The antibody Fv covered a patch of helices and connecting loops, part charged and part nonpolar, on a Ner winged helix-turn-helix DNA-binding domain-containing protein from Gammaproteobacteria. All structures and outcomes here were computed predictions, not laboratory findings.

Target: MMQQDWQSADIIAALKKRGTLLTAVSRNAGLASSTLTNALNRRWPKGERLIAEALGIAPEQIWPSRYR

Starting design: VH: QVQLVQSGAEVKKPGSSVKVSCKASGGTYKYNRTGWVRQAPGQGLEWVGSVVTYDGDTNYARKFQGRVTITADKSSNIAYMELTSLRFEDTAVYYCARREYKPSPSGILLLTSGMDVWGQGTTVTVSS VL: QSALTQPPSASGSPGQSVTISCTGTYNDVGLLNFISWYQQHAGKVPKLMIFEVSKRPSGVPDRFSGSKSGNTASLTVSGLQAEDEADYYCSSQVNGGRFFVFGGGTKLTVL

Computed backbone of the complex, before any changes:
Amino acid sequence: MMQQDWQSADIIAALKKRGTLLTAVSRNAGLASSTLTNALNRRWPKGERLIAEALGIAPEQIWPSRYR
Amino acid sequence: QVQLVQSGAEVKKPGSSVKVSCKASGGTYKYNRTGWVRQAPGQGLEWVGSVVTYDGDTNYARKFQGRVTITADKSSNIAYMELTSLRFEDTAVYYCARREYKPSPSGILLLTSGMDVWGQGTTVTVSS
Amino acid sequence: QSALTQPPSASGSPGQSVTISCTGTYNDVGLLNFISWYQQHAGKVPKLMIFEVSKRPSGVPDRFSGSKSGNTASLTVSGLQAEDEADYYCSSQVNGGRFFVFGGGTKLTVL
Repeated sequence: MMQQDWQSADIIAALKKRGTLLTAVSRNAGLASSTLTNALNRRWPKGERLIAEALGIAPEQIWPSRYR
Repeated sequence: QVQLVQSGAEVKKPGSSVKVSCKASGGTYKYNRTGWVRQAPGQGLEWVGSVVTYDGDTNYARKFQGRVTITADKSSNIAYMELTSLRFEDTAVYYCARREYKPSPSGILLLTSGMDVWGQGTTVTVSS
Repeated sequence: QSALTQPPSASGSPGQSVTISCTGTYNDVGLLNFISWYQQHAGKVPKLMIFEVSKRPSGVPDRFSGSKSGNTASLTVSGLQAEDEADYYCSSQVNGGRFFVFGGGTKLTVL
């Protein structure tokens, strides 16, 4: 079964369900609050891993198209 | 189930270097991060640094910056920690440890956060 | 000095409950829920007992529980047994799991 990339809204909602925000994940990583938004828009393997780890799943489960 | 097996004990002189290996067997996810934690006799746990075996992404604790090099060989699934300019206070047990991604019934790989797999430890003794 | 502060020792009698605290900064403890607890018996490797503040790995009995309030995380061991005598470390994941901070450890004695 082909999996599709998550929508940005679904990523943000999933973070909220875990009691956090994309900005908090970014700041915890030592980045500016808005920096992880770049991973939503473009390939950025390290930013993708930061978001995925906060969600507790592998990044290719969120962005299958970016990992083939 | 993943297992981490470390290289054997080392006795070193001050000023020398040591390189400890950590071979992973099992495990299903190529971007697993291997962390290094040390424990001096009678002391607590102390973070040294980490590496993602597949792409070499590394991080070092500030205390060890400049003296530690953490590397990996993705073809053999071995991580290495090298500590140079050894001092008496570097005498410790050095552990490798991982948080593992595990399959779920839905096919999603779940991260069991926290270090749930530990190597057996490698004792490094620095003495003259 | 540890970034996370734990009492150096704790004790209880068999069957009692003991709580071990772990206090840090907002960034290390309060902001995210990536607090873990490890048990280490003398001469043995650490074992993960609690992750994500309050979750137990498979095989860890439910008499081990975790919680957090503000910048303080807590491990509670209820129904204390002789084999619970060990060192206990809290830990926080920072920098997206690339870096971990540890507490100084608490020696739990079963009287």

Numbering is sequential along each chain. Antibody residues are marked heavy or light; all others are the target's.

The predicted effect of heavy D55E + light N33Q on binding was unfavorable. Heavy D55 in CDR-H2 had formed a salt bridge with R49, while light N33 in CDR-L1 only grazed R18. Both substitutions added a methylene, and the variant could not be placed reliably.

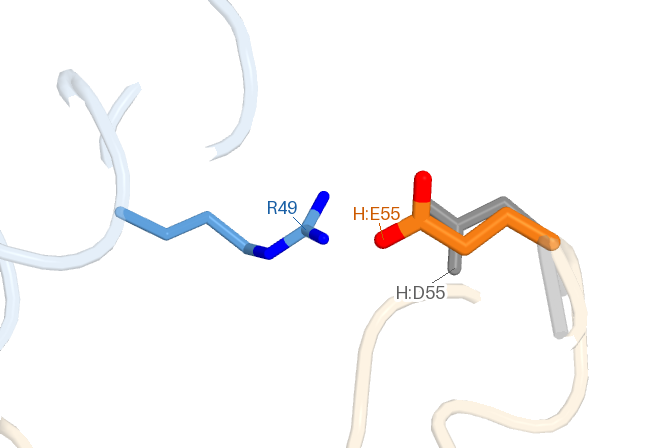
Heavy D55E overlaid on the earlier pose near R49, with the old side chain gray, the new one orange and target residues blue. These views use one predicted model apiece and draw its polar contacts as dashes; the discussion ignores those that don't recur across predictions.

Heavy Y101D + light G96R merited a look because it impaired modelled binding. Heavy Y101 in CDR-H3 had rested on I57 and A58, a nonpolar surface ill suited to aspartate. Light G96 in CDR-L3 had skimmed N28, L50 and E53, where arginine may have been too bulky. No dependable pose emerged.

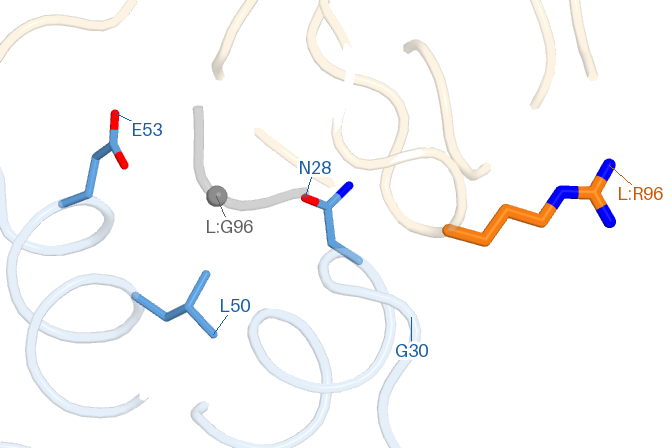
Light G96R overlaid on the earlier pose near N28, L50 and E53.

The predicted affinity of light L32F + light F34Y probably sank below that of the starting design. In CDR-L1, light L32 had packed against A24 and N28, and light F34 against A54. Extra bulk or the new hydroxyl may have fitted poorly, but the pose was too uncertain to tell.

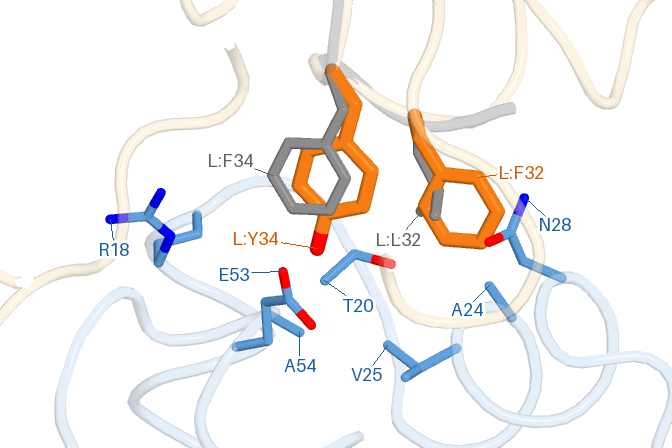
Light L32F + light F34Y overlaid on the earlier pose near A24, N28 and A54.

For heavy R99K + heavy Y101L, the computed effect on binding was adverse. Lysine kept the charge that had paired heavy R99 with E53 but shortened its reach, and leucine removed the ring over I57 and A58. With no credible pose, neither CDR-H3 substitution could be singled out.

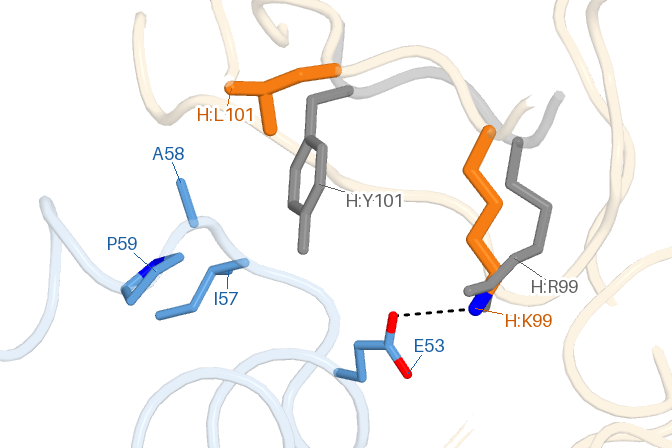
Heavy R99K + heavy Y101L near E53, I57 and A58.

Light V94T + light N95F was of interest because it left predicted binding about level. In CDR-L3, light T94 brushed N28 as valine had. Light F95 kept the backbone hydrogen bond to N28 and added packing on V25 and A54, while heavy Y29 reached P59 and heavy Y31 reached Y67. These extra contacts brought no evident gain, and the pair was not kept.

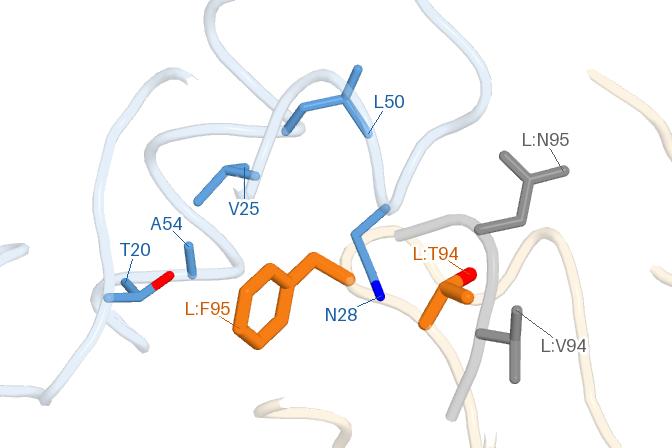
Light V94T + light N95F near V25, N28 and A54, with the old binder overlaid on the new pose.

The heavy L111G variant's affinity was expected to fall below the starting design's. This CDR-H3 leucine had lain against E53 and G56, its backbone hydrogen-bonded to that of G56. Glycine removed the packing and perhaps loosened the loop; the pose became unreliable.

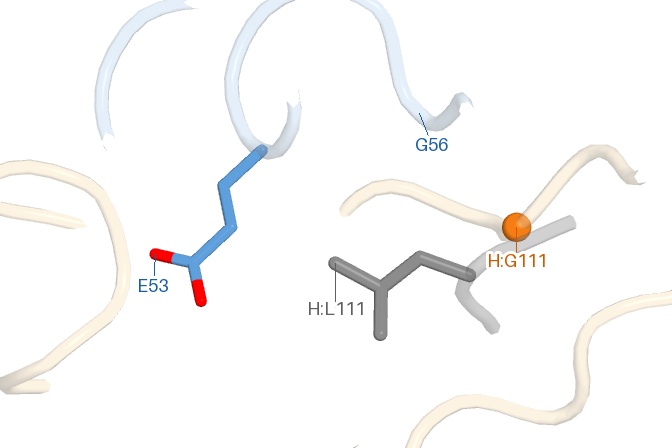
Heavy L111G near E53 and G56.

The modelled effect of heavy L109T + light G97K on binding was negative. Heavy L109 in CDR-H3 had packed on A58, and light G97 in CDR-L3 lay at the margin of E53. Lysine might have complemented that glutamate, but no convincing complex appeared, and the cause stayed unclear.

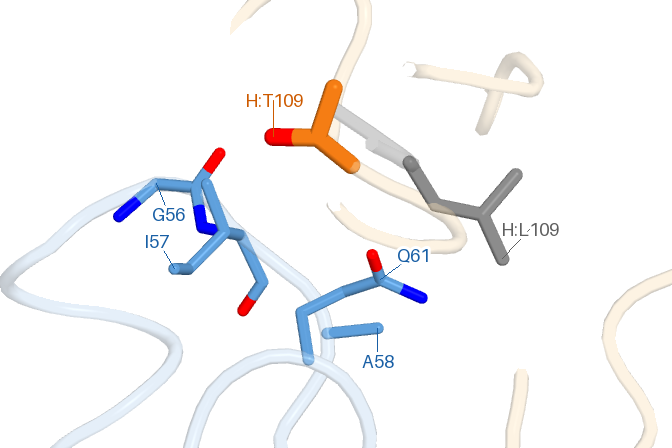
Heavy L109T overlaid on the earlier pose near G56, I57 and A58.

Light N33Q alone deserved attention because it improved predicted binding. Where asparagine had only grazed R18, the longer glutamine packed against it and hydrogen-bonded to the backbone of K17. The pose shifted: heavy R33 replaced heavy R99 as the salt-bridge partner of E53, heavy V52 met R49, and heavy Y31 met P59. Light L31 left A24 and light L32 left N28. This became the best design so far, and suggested that heavy D55E had been the liability in the first variant.

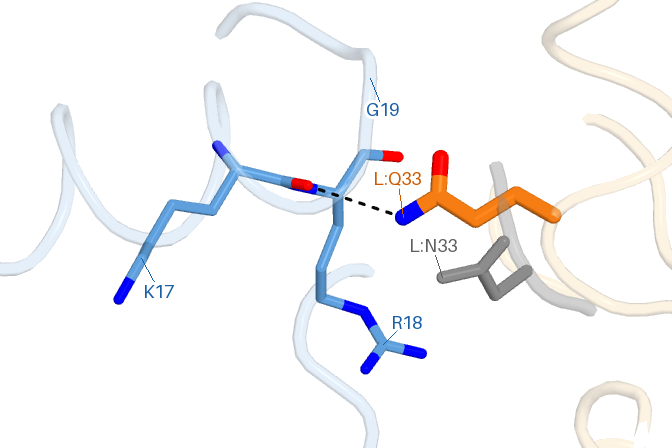
Light N33Q near K17 and R18, with the old binder overlaid on the new pose.

With light G97L, predicted affinity probably dropped far below the best design so far. The glycine had scarcely contacted E53, yet leucine left no trustworthy pose. As with lysine earlier, the loop may have lacked room for a side chain or needed glycine's backbone freedom.

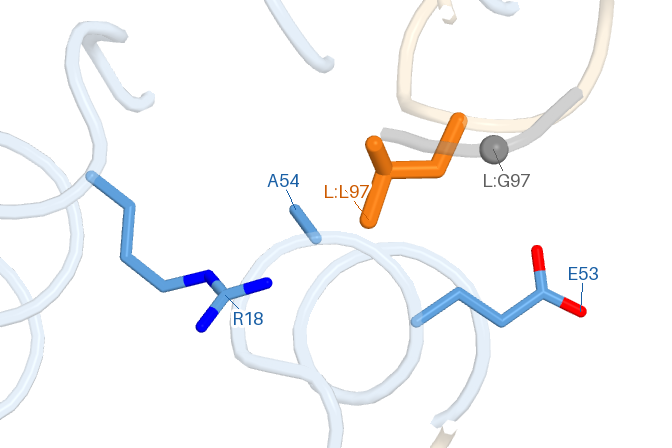
Light G97L near R18, E53 and A54.

The computed effect of light N95T on binding was strongly unfavorable. Threonine still packed on N28 but lost asparagine's hydrogen bond to it, and packing on K46 passed from heavy D55 to heavy D57. Since phenylalanine had kept a backbone bond here and been tolerated, the bond probably mattered more than the amide itself.

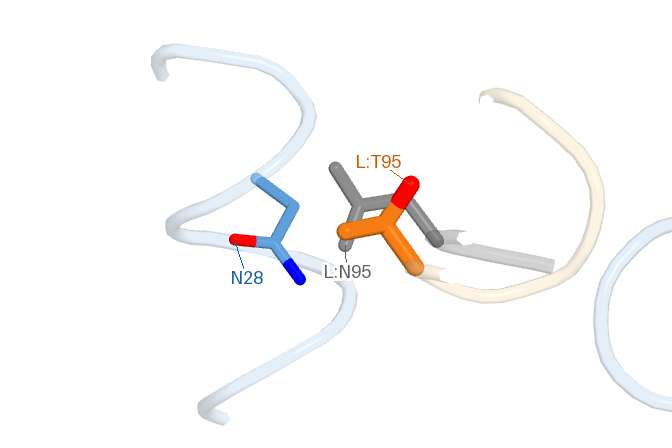
Light N95T beside N28.

Heavy D55E + heavy L110Y was instructive because it severely impaired modelled binding. Heavy D55 had packed on K46 and R49 and paired with the latter's charge; heavy L110 in CDR-H3 had just skirted G56 and I57. No pose was secure. A second setback involving glutamate hinted that the shorter acid fitted better, although it was never changed alone.

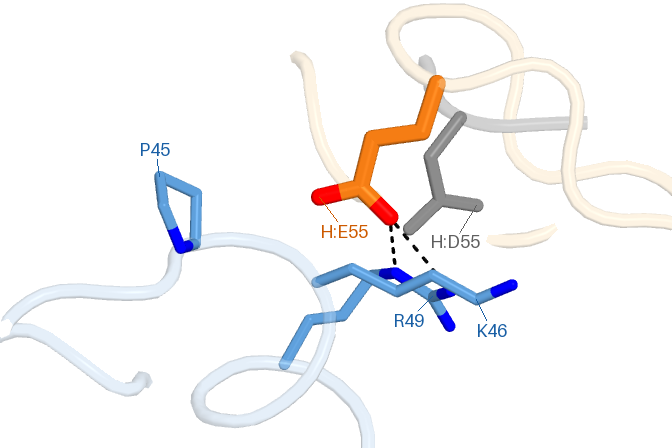
Heavy D55E near P45, K46 and R49.

The heavy Y101S variant's expected affinity lay far below the best design so far. Serine could not span I57 and A58 as tyrosine had, and the placement became uncertain. Together with the aspartate and leucine variants, this pointed to a need for a broad ring.

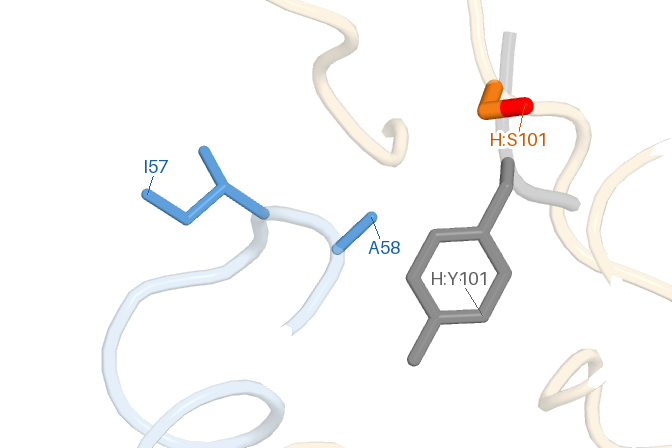
Heavy Y101S near I57 and A58.

The predicted effect of heavy L109Y + light G96N on binding was strongly favorable. Heavy L109 had packed on A58 and bonded to it backbone to backbone; tyrosine only brushed G56, I57 and Q61. Light G96 had been marginal at E53 and A54, whereas asparagine hydrogen-bonded to T20 and N28 and packed on V25 and A54. Light N95 gave up its bond to N28, and heavy Y54 gained P45. The compact amide plausibly suited this partly polar site, though neither substitution was tested alone. Both joined light N33Q in the best design so far.

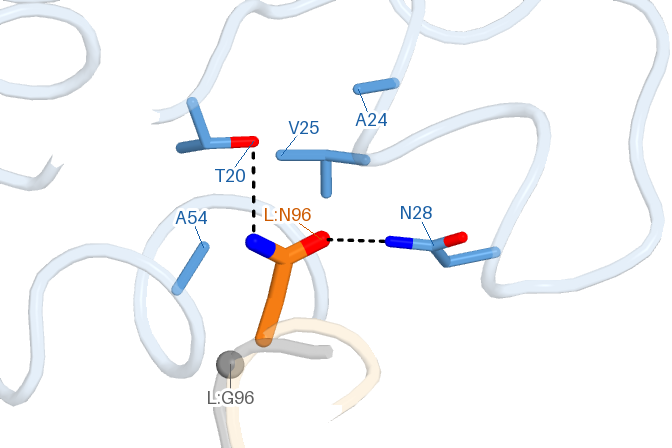
Light G96N near T20, V25, N28 and A54.

Heavy V52E was notable because it sharply weakened computed binding. This CDR-H2 valine had packed against R49. An acid might have paired with that arginine, but it also brought negative charge near E53, and no reliable pose resulted.

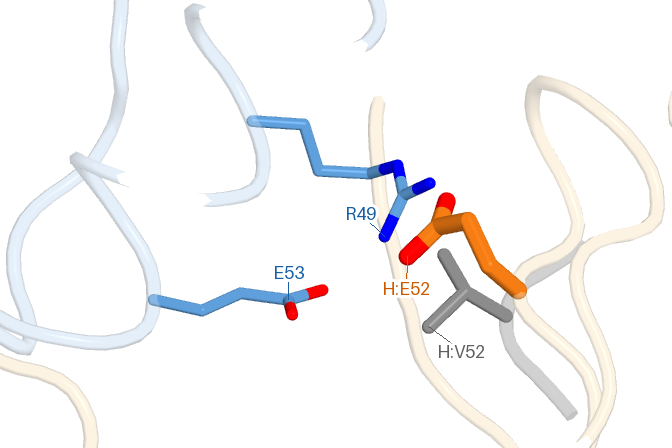
Heavy V52E near R49 and E53.

The modelled affinity of heavy V52T probably also sank far below the best design so far, again without a settled pose. Threonine nearly matches valine in shape, so both results suggested that this contact with R49 needed a nonpolar side chain.

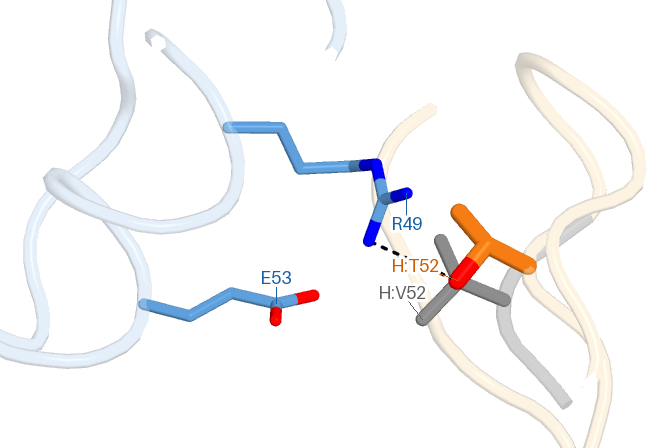
Heavy V52T near R49 and E53.

For light Q33D + light Q93D, the expected effect on binding was very unfavorable. Light Q93 in CDR-L3 had only fringed R18, while light Q33 packed on it and bonded to the K17 backbone. Aspartates might seem apt beside basic residues, but they lack glutamine's reach and hydrogen-bond donor. The pose was left in doubt.

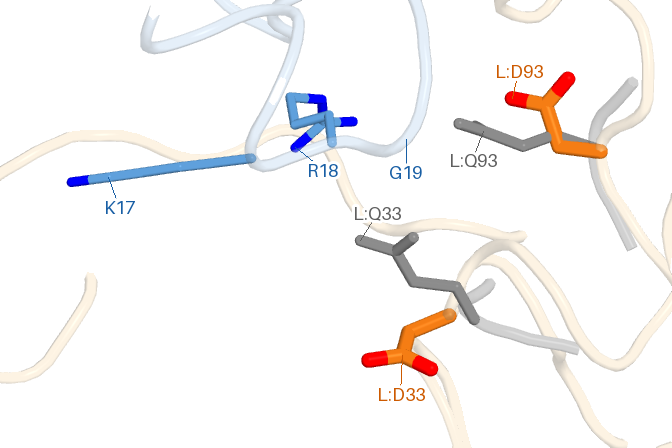
Light Q33D + light Q93D overlaid on the earlier pose near K17 and R18.

Heavy Y31W + heavy Y109S repaid study because it greatly reduced predicted binding. In CDR-H1, tryptophan kept heavy Y31's packing on R49 and P59 but lost both packing and a hydrogen bond at E60. Heavy S109 packed on I57, where tyrosine had made slight contact, and CDR-H3 rearranged: the backbone bond to G56 moved from heavy L111 to heavy L110, heavy I108 bonded to A58, and heavy Y101 left A58. Either the lost hydroxyl or the loop shift could have been responsible.

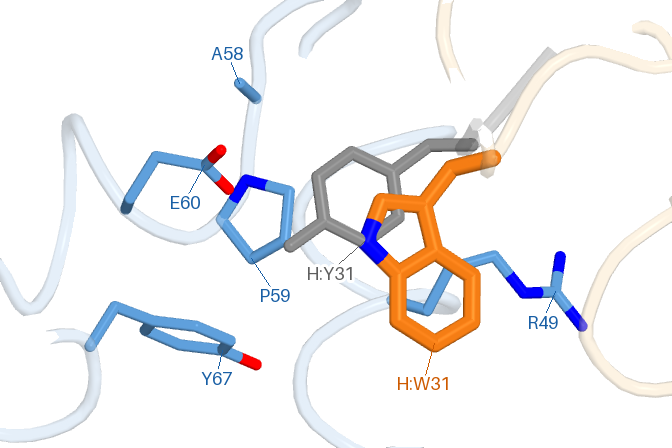
Heavy Y31W near R49, P59 and E60.

The predicted affinity of heavy Y101W + heavy L110K probably stayed level with the best design so far. Tryptophan retained I57 and A58 and extended to G56, consistent with a preference for aromatics. Heavy K110 remained peripheral at G56, much like leucine. The pair was not kept.

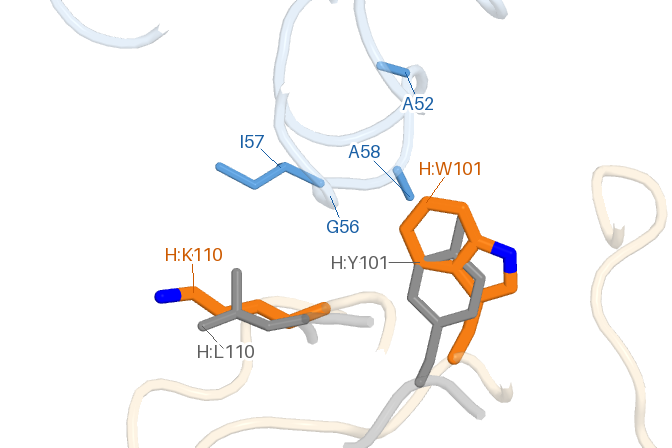
Heavy Y101W + heavy L110K near G56, I57 and A58.

The best design overall carried heavy L109Y + light N33Q + light G96N. It was predicted to bind far better than the starting design, with moderate confidence in the interface.

Final design: VH: QVQLVQSGAEVKKPGSSVKVSCKASGGTYKYNRTGWVRQAPGQGLEWVGSVVTYDGDTNYARKFQGRVTITADKSSNIAYMELTSLRFEDTAVYYCARREYKPSPSGIYLLTSGMDVWGQGTTVTVSS VL: QSALTQPPSASGSPGQSVTISCTGTYNDVGLLQFISWYQQHAGKVPKLMIFEVSKRPSGVPDRFSGSKSGNTASLTVSGLQAEDEADYYCSSQVNNGRFFVFGGGTKLTVL

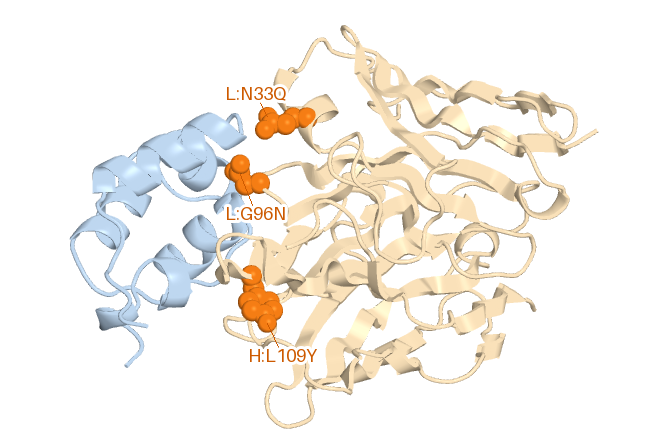
The final complex, with the target pale blue, the binder pale orange and side chains that differ from the start as orange spheres.

The predictions favored an aromatic ring at heavy position 101 over I57 and A58, and leucine at heavy 111 against G56. Around R49 they favored nonpolar heavy V52 and the short acid of heavy D55, with heavy D57 adding a salt bridge, heavy R33 pairing with E53, and heavy Y31 bonding to E60. On the light chain they favored neutral amides: glutamine at 33 for K17 and R18, and asparagine at 96, alongside heavy Y109, for T20 and N28. They argued against polar replacements at heavy 52, small side chains at heavy 101 or 111, bulk at light 97, leaving N28 without a hydrogen bond from CDR-L3, and adding charge merely because an opposite charge lay nearby.